# Shaping a minibinder against a Chlamydia protein

The target is a Chlamydia protein annotated as containing a type I restriction enzyme R protein N-terminal domain. The site for the binder spans a helix, a neighbouring set of strands and the loops around them.

Target sequence: MSLLNLPSSQDSASEDSTSQSQIFDPIRNRELVSTPEEKVRQRLLSFLMHKLNYPKKLIIIEKELKTLFPLLMRKGTLIPKRRPDILIITPPTYTDAQGNTHNLGDPKPLLLIECKALAVNQNALKQLLSYNYSIGATCIAMAGKHSQVSALFNPKTQTLDFYPGLPEYSQLLNYFISLNL

The binder is a 63-residue minibinder with two helices.

Starting sequence: QPKLNKKQQKAFDDFVDAAWKLIEAIVAAMEGNVKDPAAHLRRYERARKNRNRAYLIFMRAFQ

Folding the sequences together gives this model.
Amino acid sequence: MSLLNLPSSQDSASEDSTSQSQIFDPIRNRELVSTPEEKVRQRLLSFLMHKLNYPKKLIIIEKELKTLFPLLMRKGTLIPKRRPDILIITPPTYTDAQGNTHNLGDPKPLLLIECKALAVNQNALKQLLSYNYSIGATCIAMAGKHSQVSALFNPKTQTLDFYPGLPEYSQLLNYFISLNL
Amino acid sequence: QPKLNKKQQKAFDDFVDAAWKLIEAIVAAMEGNVKDPAAHLRRYERARKNRNRAYLIFMRAFQ
């Protein structure tokens, strides 16, 4: 016998619609309006840096691809219409767990993420796929409030393999290196 | 995005649709919304095959 009848109280209160909250962006080093999507993005950035070990200096947020063109774009591909929400690039060098140092050269697209305020949806996927056809990132991902889905290009099948969640930095970088050997 | 002809636009839209169905199967498993694992595996495998076929058609349309 463990039935709990809790009083249900729903407080209806007028919210002050003129109140603006701010959230600090450590990548762009400025205060931003704390919209629902910005909250998701900032939570994701913290998760990327602190739990998934992505170096802060490799993270690019909402920057025009013209600034990164032509090093990051494949010739003869679809021209992206939007800036990516989050783009993570490769470092110039990487020393793996075995102590081997890899010279990776110029920055290459490693992880491309589209953020949404609520749930991931088909329109987000369409934007991401259109964008990545031009960019050619090793991994693409969608991140919503409660879920993340990532995809890795598999050269054996010539398709994308989809996974729940996001890869850890060293795992993804080792995969990138394996594709370029 | 450059202007796509009708064949290219359809191929891209079909690929997006097929990829989305695969993602829905993955999300269902991730969120614990799978009542029959064998049926879900068949759903996932079908979605994966459809995505692969749509991807090949998409790539050919842009050659």

Every effect on binding described here, like every structure, comes from computation and not from experiment.

In the starting model, the binder's first helix runs from the target helix, around Q122 and K126, across to the target strand that carries F162. Its second helix meets target residues Q158 to F162, and its N-terminal loop lies beside target L78. Each round applies one or more mutations to the best design so far and compares the variant with that design.

## The two binder helices

In round 1, with Q1Y/V16R/A19V, the binder's hold on the target is predicted to loosen. Beforehand, binder Q1 only grazes target L78, while binder V16 rests against target Q122 and K126, and binder A19 against target F162. The variant cannot be placed on the target with confidence, so its contacts are unknown. An arginine beside target K126 could bring repulsion as well as bulk, but the three mutations cannot be judged separately here. The starting design stays.

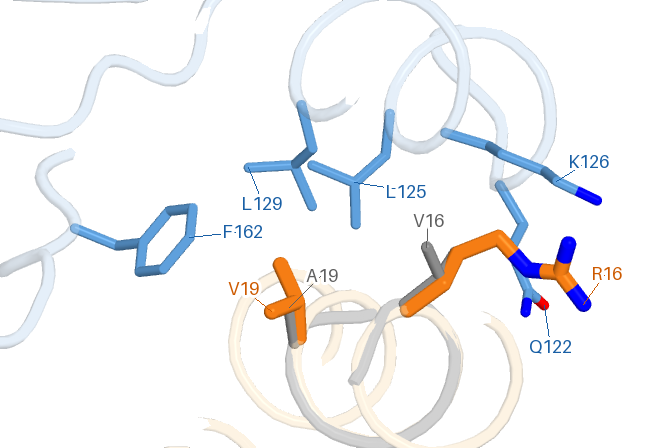
V16R and A19V, overlaid on the earlier design's pose near target Q122, K126 and F162, with old side chains in gray, new ones in orange and target residues in blue. In every panel, a dashed line is a polar contact in that particular model; only those that persist from model to model count as bonds in the text.

Introduced into the binder in round 2, Y55F is a predicted improvement for binding. Binder Y55, on the second helix, lies against target Q158 and T159. Phenylalanine keeps both contacts and adds target F153 and L160. The two side chains differ only by a hydroxyl, and removing it probably lets the ring settle among these hydrophobic neighbours without burying a polar group. Y55F is carried forward.

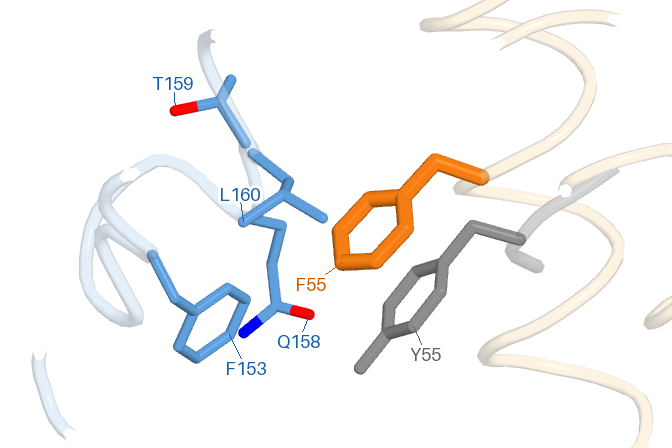
Y55F beside target F153, Q158, T159 and L160.

Swapping in F12K/W20V/M30Q in round 3 is expected to leave the design a far weaker binder. These positions are spread along the first helix: F12 meets target K126 and L129, W20 covers target V120, N121, Q122 and L125, and M30 touches target S147 and P164. No reliable bound arrangement emerges for the variant. Replacing three large hydrophobic side chains with smaller or more polar ones plausibly strips away much of the binding face, though the share of each is unknown. None is kept.

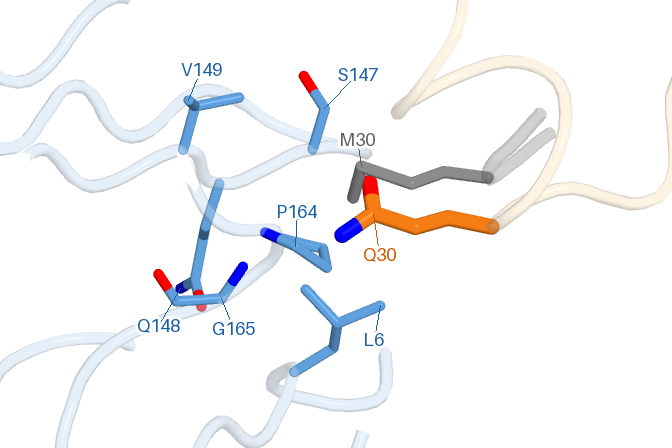
M30Q near target S147, Q148, V149 and P164.

According to the prediction in round 4, Q1T/W20N/F55N makes the binder much worse at holding the target. In the best design so far, Q1 forms a hydrogen bond with target S130, W20 lies over the target patch around V120 and L125, and F55 sits by target F153 and L160. The variant's position on the target is uncertain. Losing an aromatic ring from each helix is a likely cause, but this round isolates no single mutation, and the set is dropped.

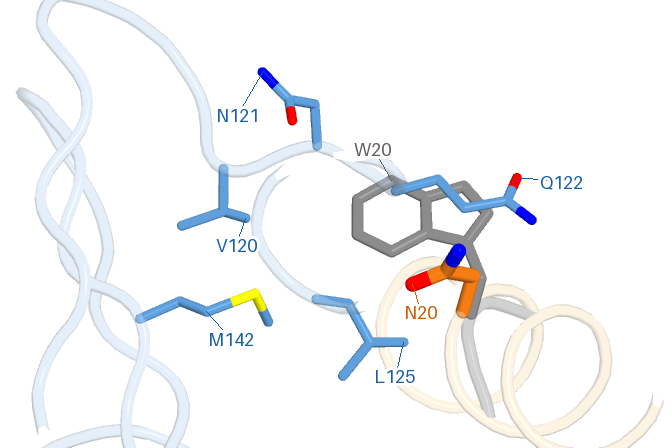
W20N, overlaid on the earlier design's pose, with target V120, N121, Q122 and L125.

With V16Y/A19M/M30Y in round 5, the modelled hold on the target loosens sharply. The original binder residues fit against target Q122 and K126 (V16), F162 (A19), and S147 and P164 (M30). Every replacement is larger, so crowding may keep the first helix from seating. Without a trustworthy model of the new complex, that remains an inference about the group, and the design carrying only Y55F stays in place.

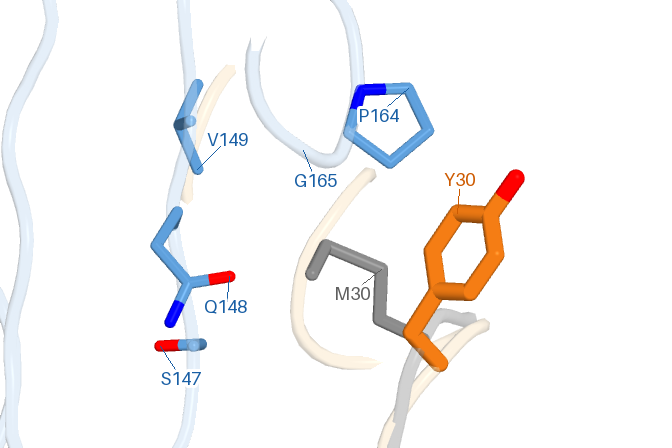
M30Y, overlaid on the earlier design's pose, near target S147, P164 and G165.

## The middle of the first helix

Introduced alone in round 6, W20N is a large setback for predicted binding. The binder's tryptophan spreads across target V120, N121, Q122 and L125, where a loop leads into the target helix. With asparagine there, the binder finds no convincing placement. A small amide presumably cannot replace the broad, mostly nonpolar surface of an indole ring. This mutation would be enough to account for round 4, although that does not clear its two companions. W20 stays.

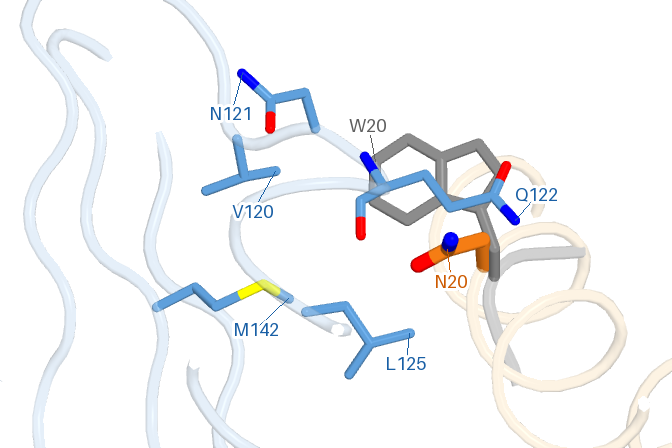
W20N, overlaid on the earlier design's pose, facing target V120, N121, Q122, L125 and M142.

Swapping in I23F in round 7 is predicted to leave a much weaker binder. Binder I23 nestles among target L125, M142, V149 and F162, a hydrophobic pocket between the helix and the strands. The phenylalanine variant yields no dependable complex. Since both side chains are nonpolar, size and shape are the likelier problem: a rigid ring may not fit where isoleucine does. The mutation is set aside.

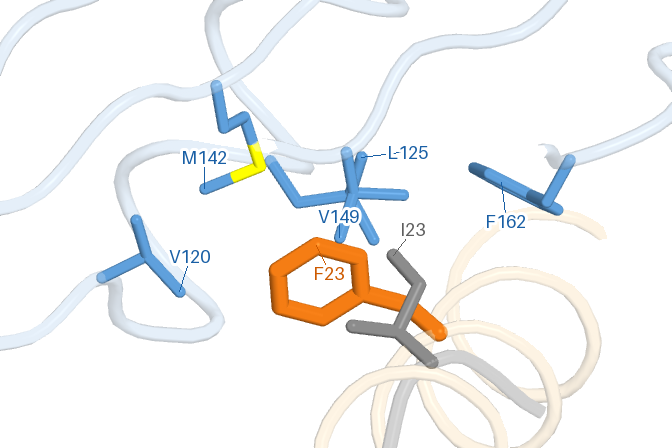
I23F among target L125, M142, V149 and F162.

## The N-terminal loop

According to the prediction in round 8, Q1M makes the binder far better at holding the target. Binder Q1 offers a hydrogen bond to target S130. Methionine instead lies against target S130 and Y133, forms a backbone-to-backbone hydrogen bond with target L78, and makes a backbone hydrogen bond to target S134. Its flexible, nonpolar side chain suits an aromatic neighbour, and settling there may position the main chain for these bonds. Q1M joins Y55F in the best design so far.

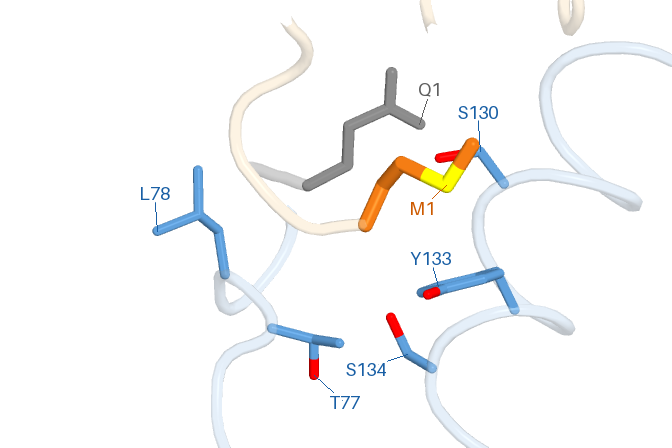
Q1M with target T77, L78, S130, Y133 and S134.

## Along the binding face and its edges

With L22M in round 9, the binder's computed hold loosens. Binder L22 leans on target F162, whereas methionine keeps no consistent contact with the target. Elsewhere, binder F58 gains a contact with target Y133, and binder V16 loses its contact with target Q122. Branched leucine may present a better-defined surface to the F162 ring than a flexible chain can. L22 is retained.

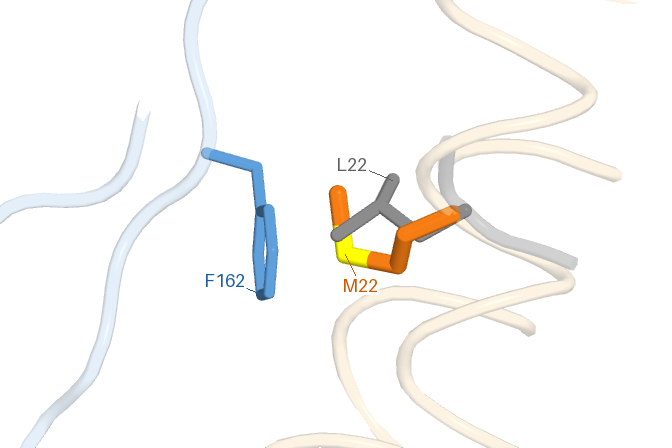
L22M next to target F162.

Introduced in round 10, F12V is a major setback for modelled binding. Binder F12 lies along the target helix against K126, L129 and S130, and the valine variant has no well-determined position on the target. An aromatic ring can cover both a leucine and the hydrocarbon stem of a lysine, while valine is probably too short to span them. Valine is also less favourable in a helix. F12 stays.

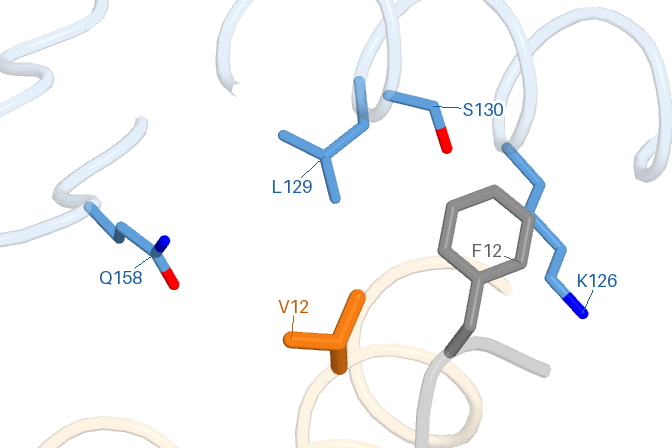
F12V beside target K126, L129 and S130.

Swapping in L56R in round 11 is expected to leave an about equally good binder. Neither leucine nor arginine at this position on the second helix makes lasting contact with the target. That probably explains why a change from a nonpolar to a charged side chain matters so little. The best design so far is unchanged.

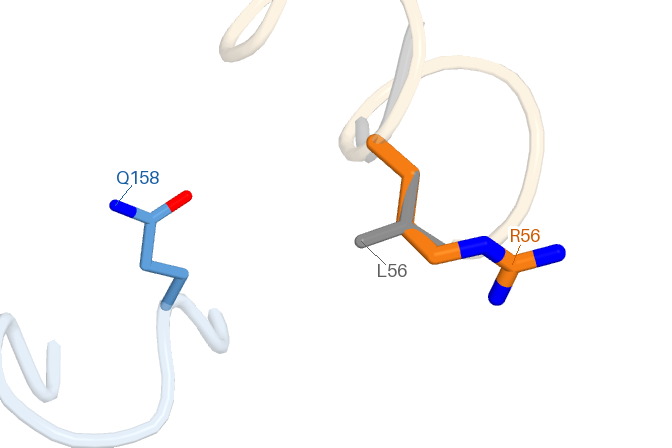
L56R with target Q158.

According to the prediction in round 12, A19W makes the binder far worse at holding the target. Binder A19 sets its methyl group against target F162, and with tryptophan the complex can no longer be modelled confidently. The binder helix seems to pass too close to the target here to admit a large ring. This reading also fits rounds 1 and 5, where valine and methionine appear at this position alongside other mutations. Alanine is kept.

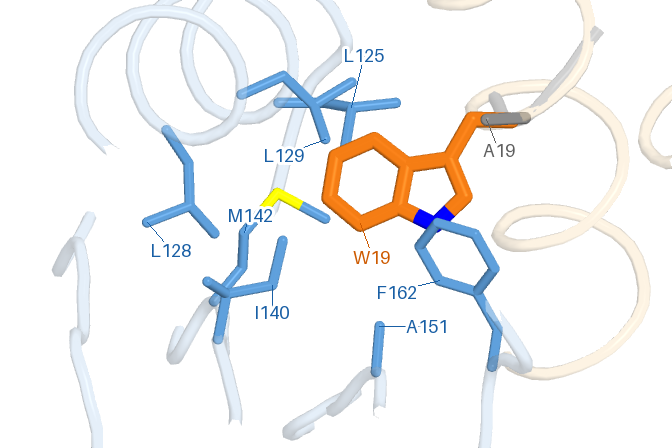
A19W, overlaid on the earlier design's pose, among target L125, L129, M142 and F162.

With V16I in round 13, the predicted hold loosens greatly. Binder V16 touches target Q122, L125 and K126, and isoleucine keeps these while also reaching target L129. The losses appear elsewhere: binder M1 gives up its backbone hydrogen bond with target L78, binder F12 its contact with target S130, and binder D13 its salt bridge with target K126. One extra methylene may shift the helix enough to disturb them, so a local gain in packing can mislead. V16 stays.

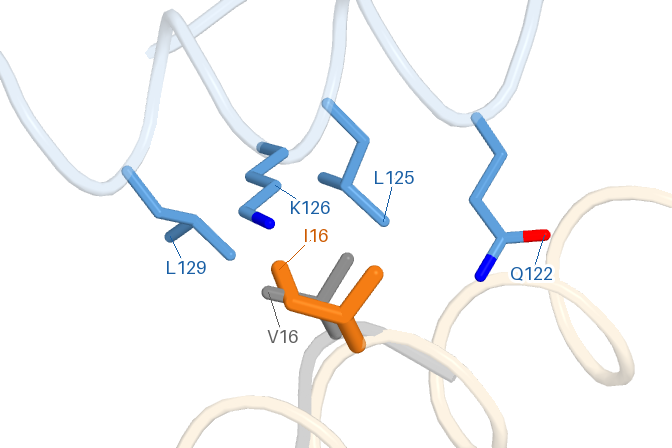
V16I against target Q122, L125, K126 and L129.

Introduced in round 14, F15M is a roughly neutral change for predicted binding. Binder F15 contacts target L129 and L160, while methionine only brushes L129. Binder V16 also loses target Q122, and binder F55 loses target F153 and L160, although binder F58 gains target Y133. The contacts do not explain why these losses cost so little. With no gain to carry forward, F15 remains.

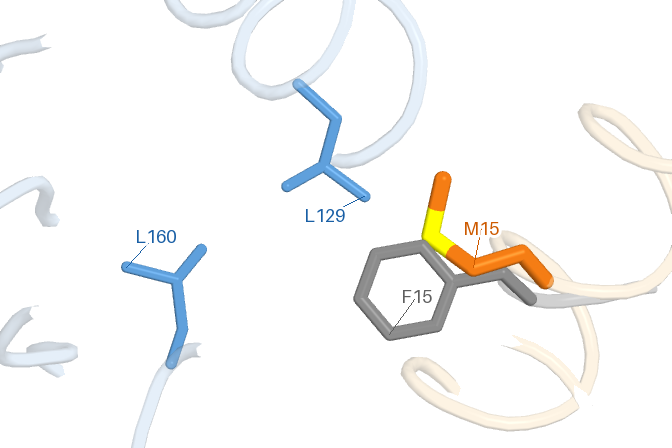
F15M near target L129 and L160.

Swapping in M30R in round 15 is predicted to leave a weaker binder. Binder M30 rests on target S147 and P164, whereas arginine merely skims target P164 and G165. Binder M1 also loses its backbone hydrogen bond with target L78, and binder I23 its contact with target M142. A charged side chain is probably a poorer match for the proline ring, and the distant losses suggest a shift in how the binder sits. M30 is retained.

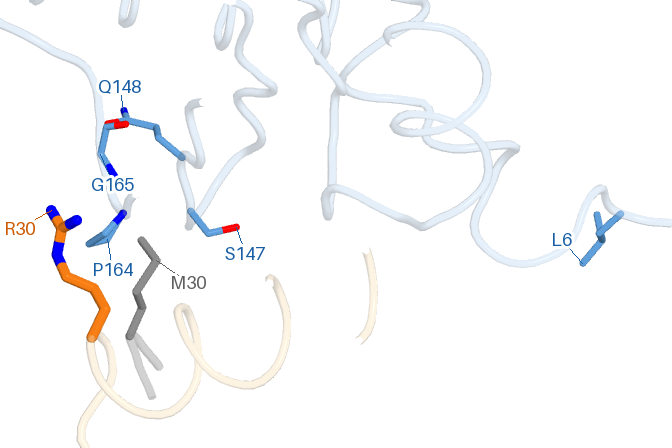
M30R beside target S147, P164 and G165.

According to the prediction in round 16, I23V/L56R/F58Y makes the binder better at holding the target. Binder V23 keeps target M142, V149 and F162 but no longer reaches L125. Binder position 56 still has no stable target contact, and Y58, like the phenylalanine before it, only grazes target Y133. A new hydrogen bond appears between binder E31 and target S147, perhaps through a small resettling of the helix. L56R alone is about neutral in round 11, which points toward the other two mutations or the combination, but neither is isolated. All three are carried forward.

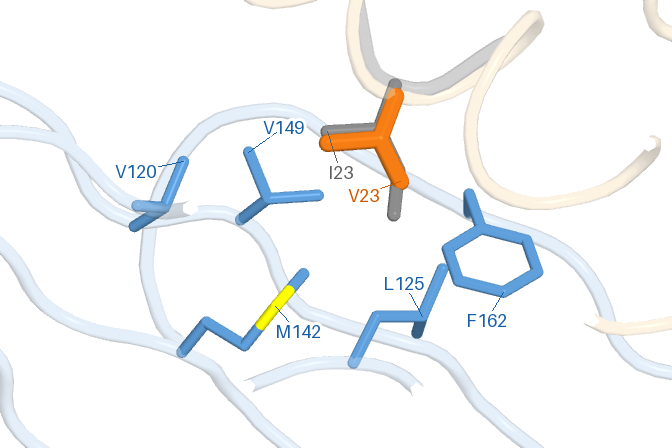
I23V among target L125, M142, V149 and F162.

## The whole interface

The best design overall carries Q1M/I23V/Y55F/L56R/F58Y. It is predicted to bind far better than the starting design, and its interface is modelled with confidence.

Final sequence: MPKLNKKQQKAFDDFVDAAWKLVEAIVAAMEGNVKDPAAHLRRYERARKNRNRAFRIYMRAFQ

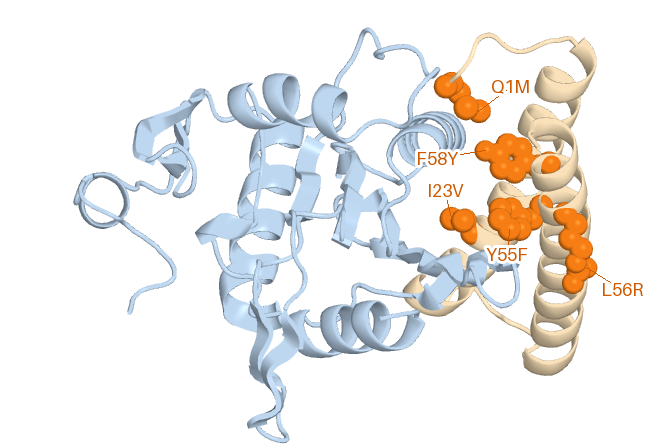
The whole final complex, with the target in pale blue, the binder in pale orange and the side chains that differ from the start as orange spheres.

The predictions favor a binder with a hydrophobic face closely matched in size to this target. Large aromatic side chains suit binder positions 12 and 20, where phenylalanine and tryptophan cover the target helix and the loop before it. Between them, small side chains fare best, with valine at 16 and alanine at 19. Binder position 23 calls for a compact aliphatic residue, valine or isoleucine, against target M142, V149 and F162.

Around this core, the models prefer binder M1 by target Y133, binder L22 on target F162, binder M30 on target P164, and binder F55 by target F153 and L160. Polar links border the final interface, from binder D13, D17, E31 and R51 to target K126, Q122, S147 and D161 respectively, though no round mutates them. Binder position 15 tolerates methionine, and position 56 tolerates arginine.

The predictions argue against shrinking the binder's aromatic anchors at 12 and 20, adding bulk at 16, 19 or 23, trading leucine for methionine at 22, and placing arginine at 30.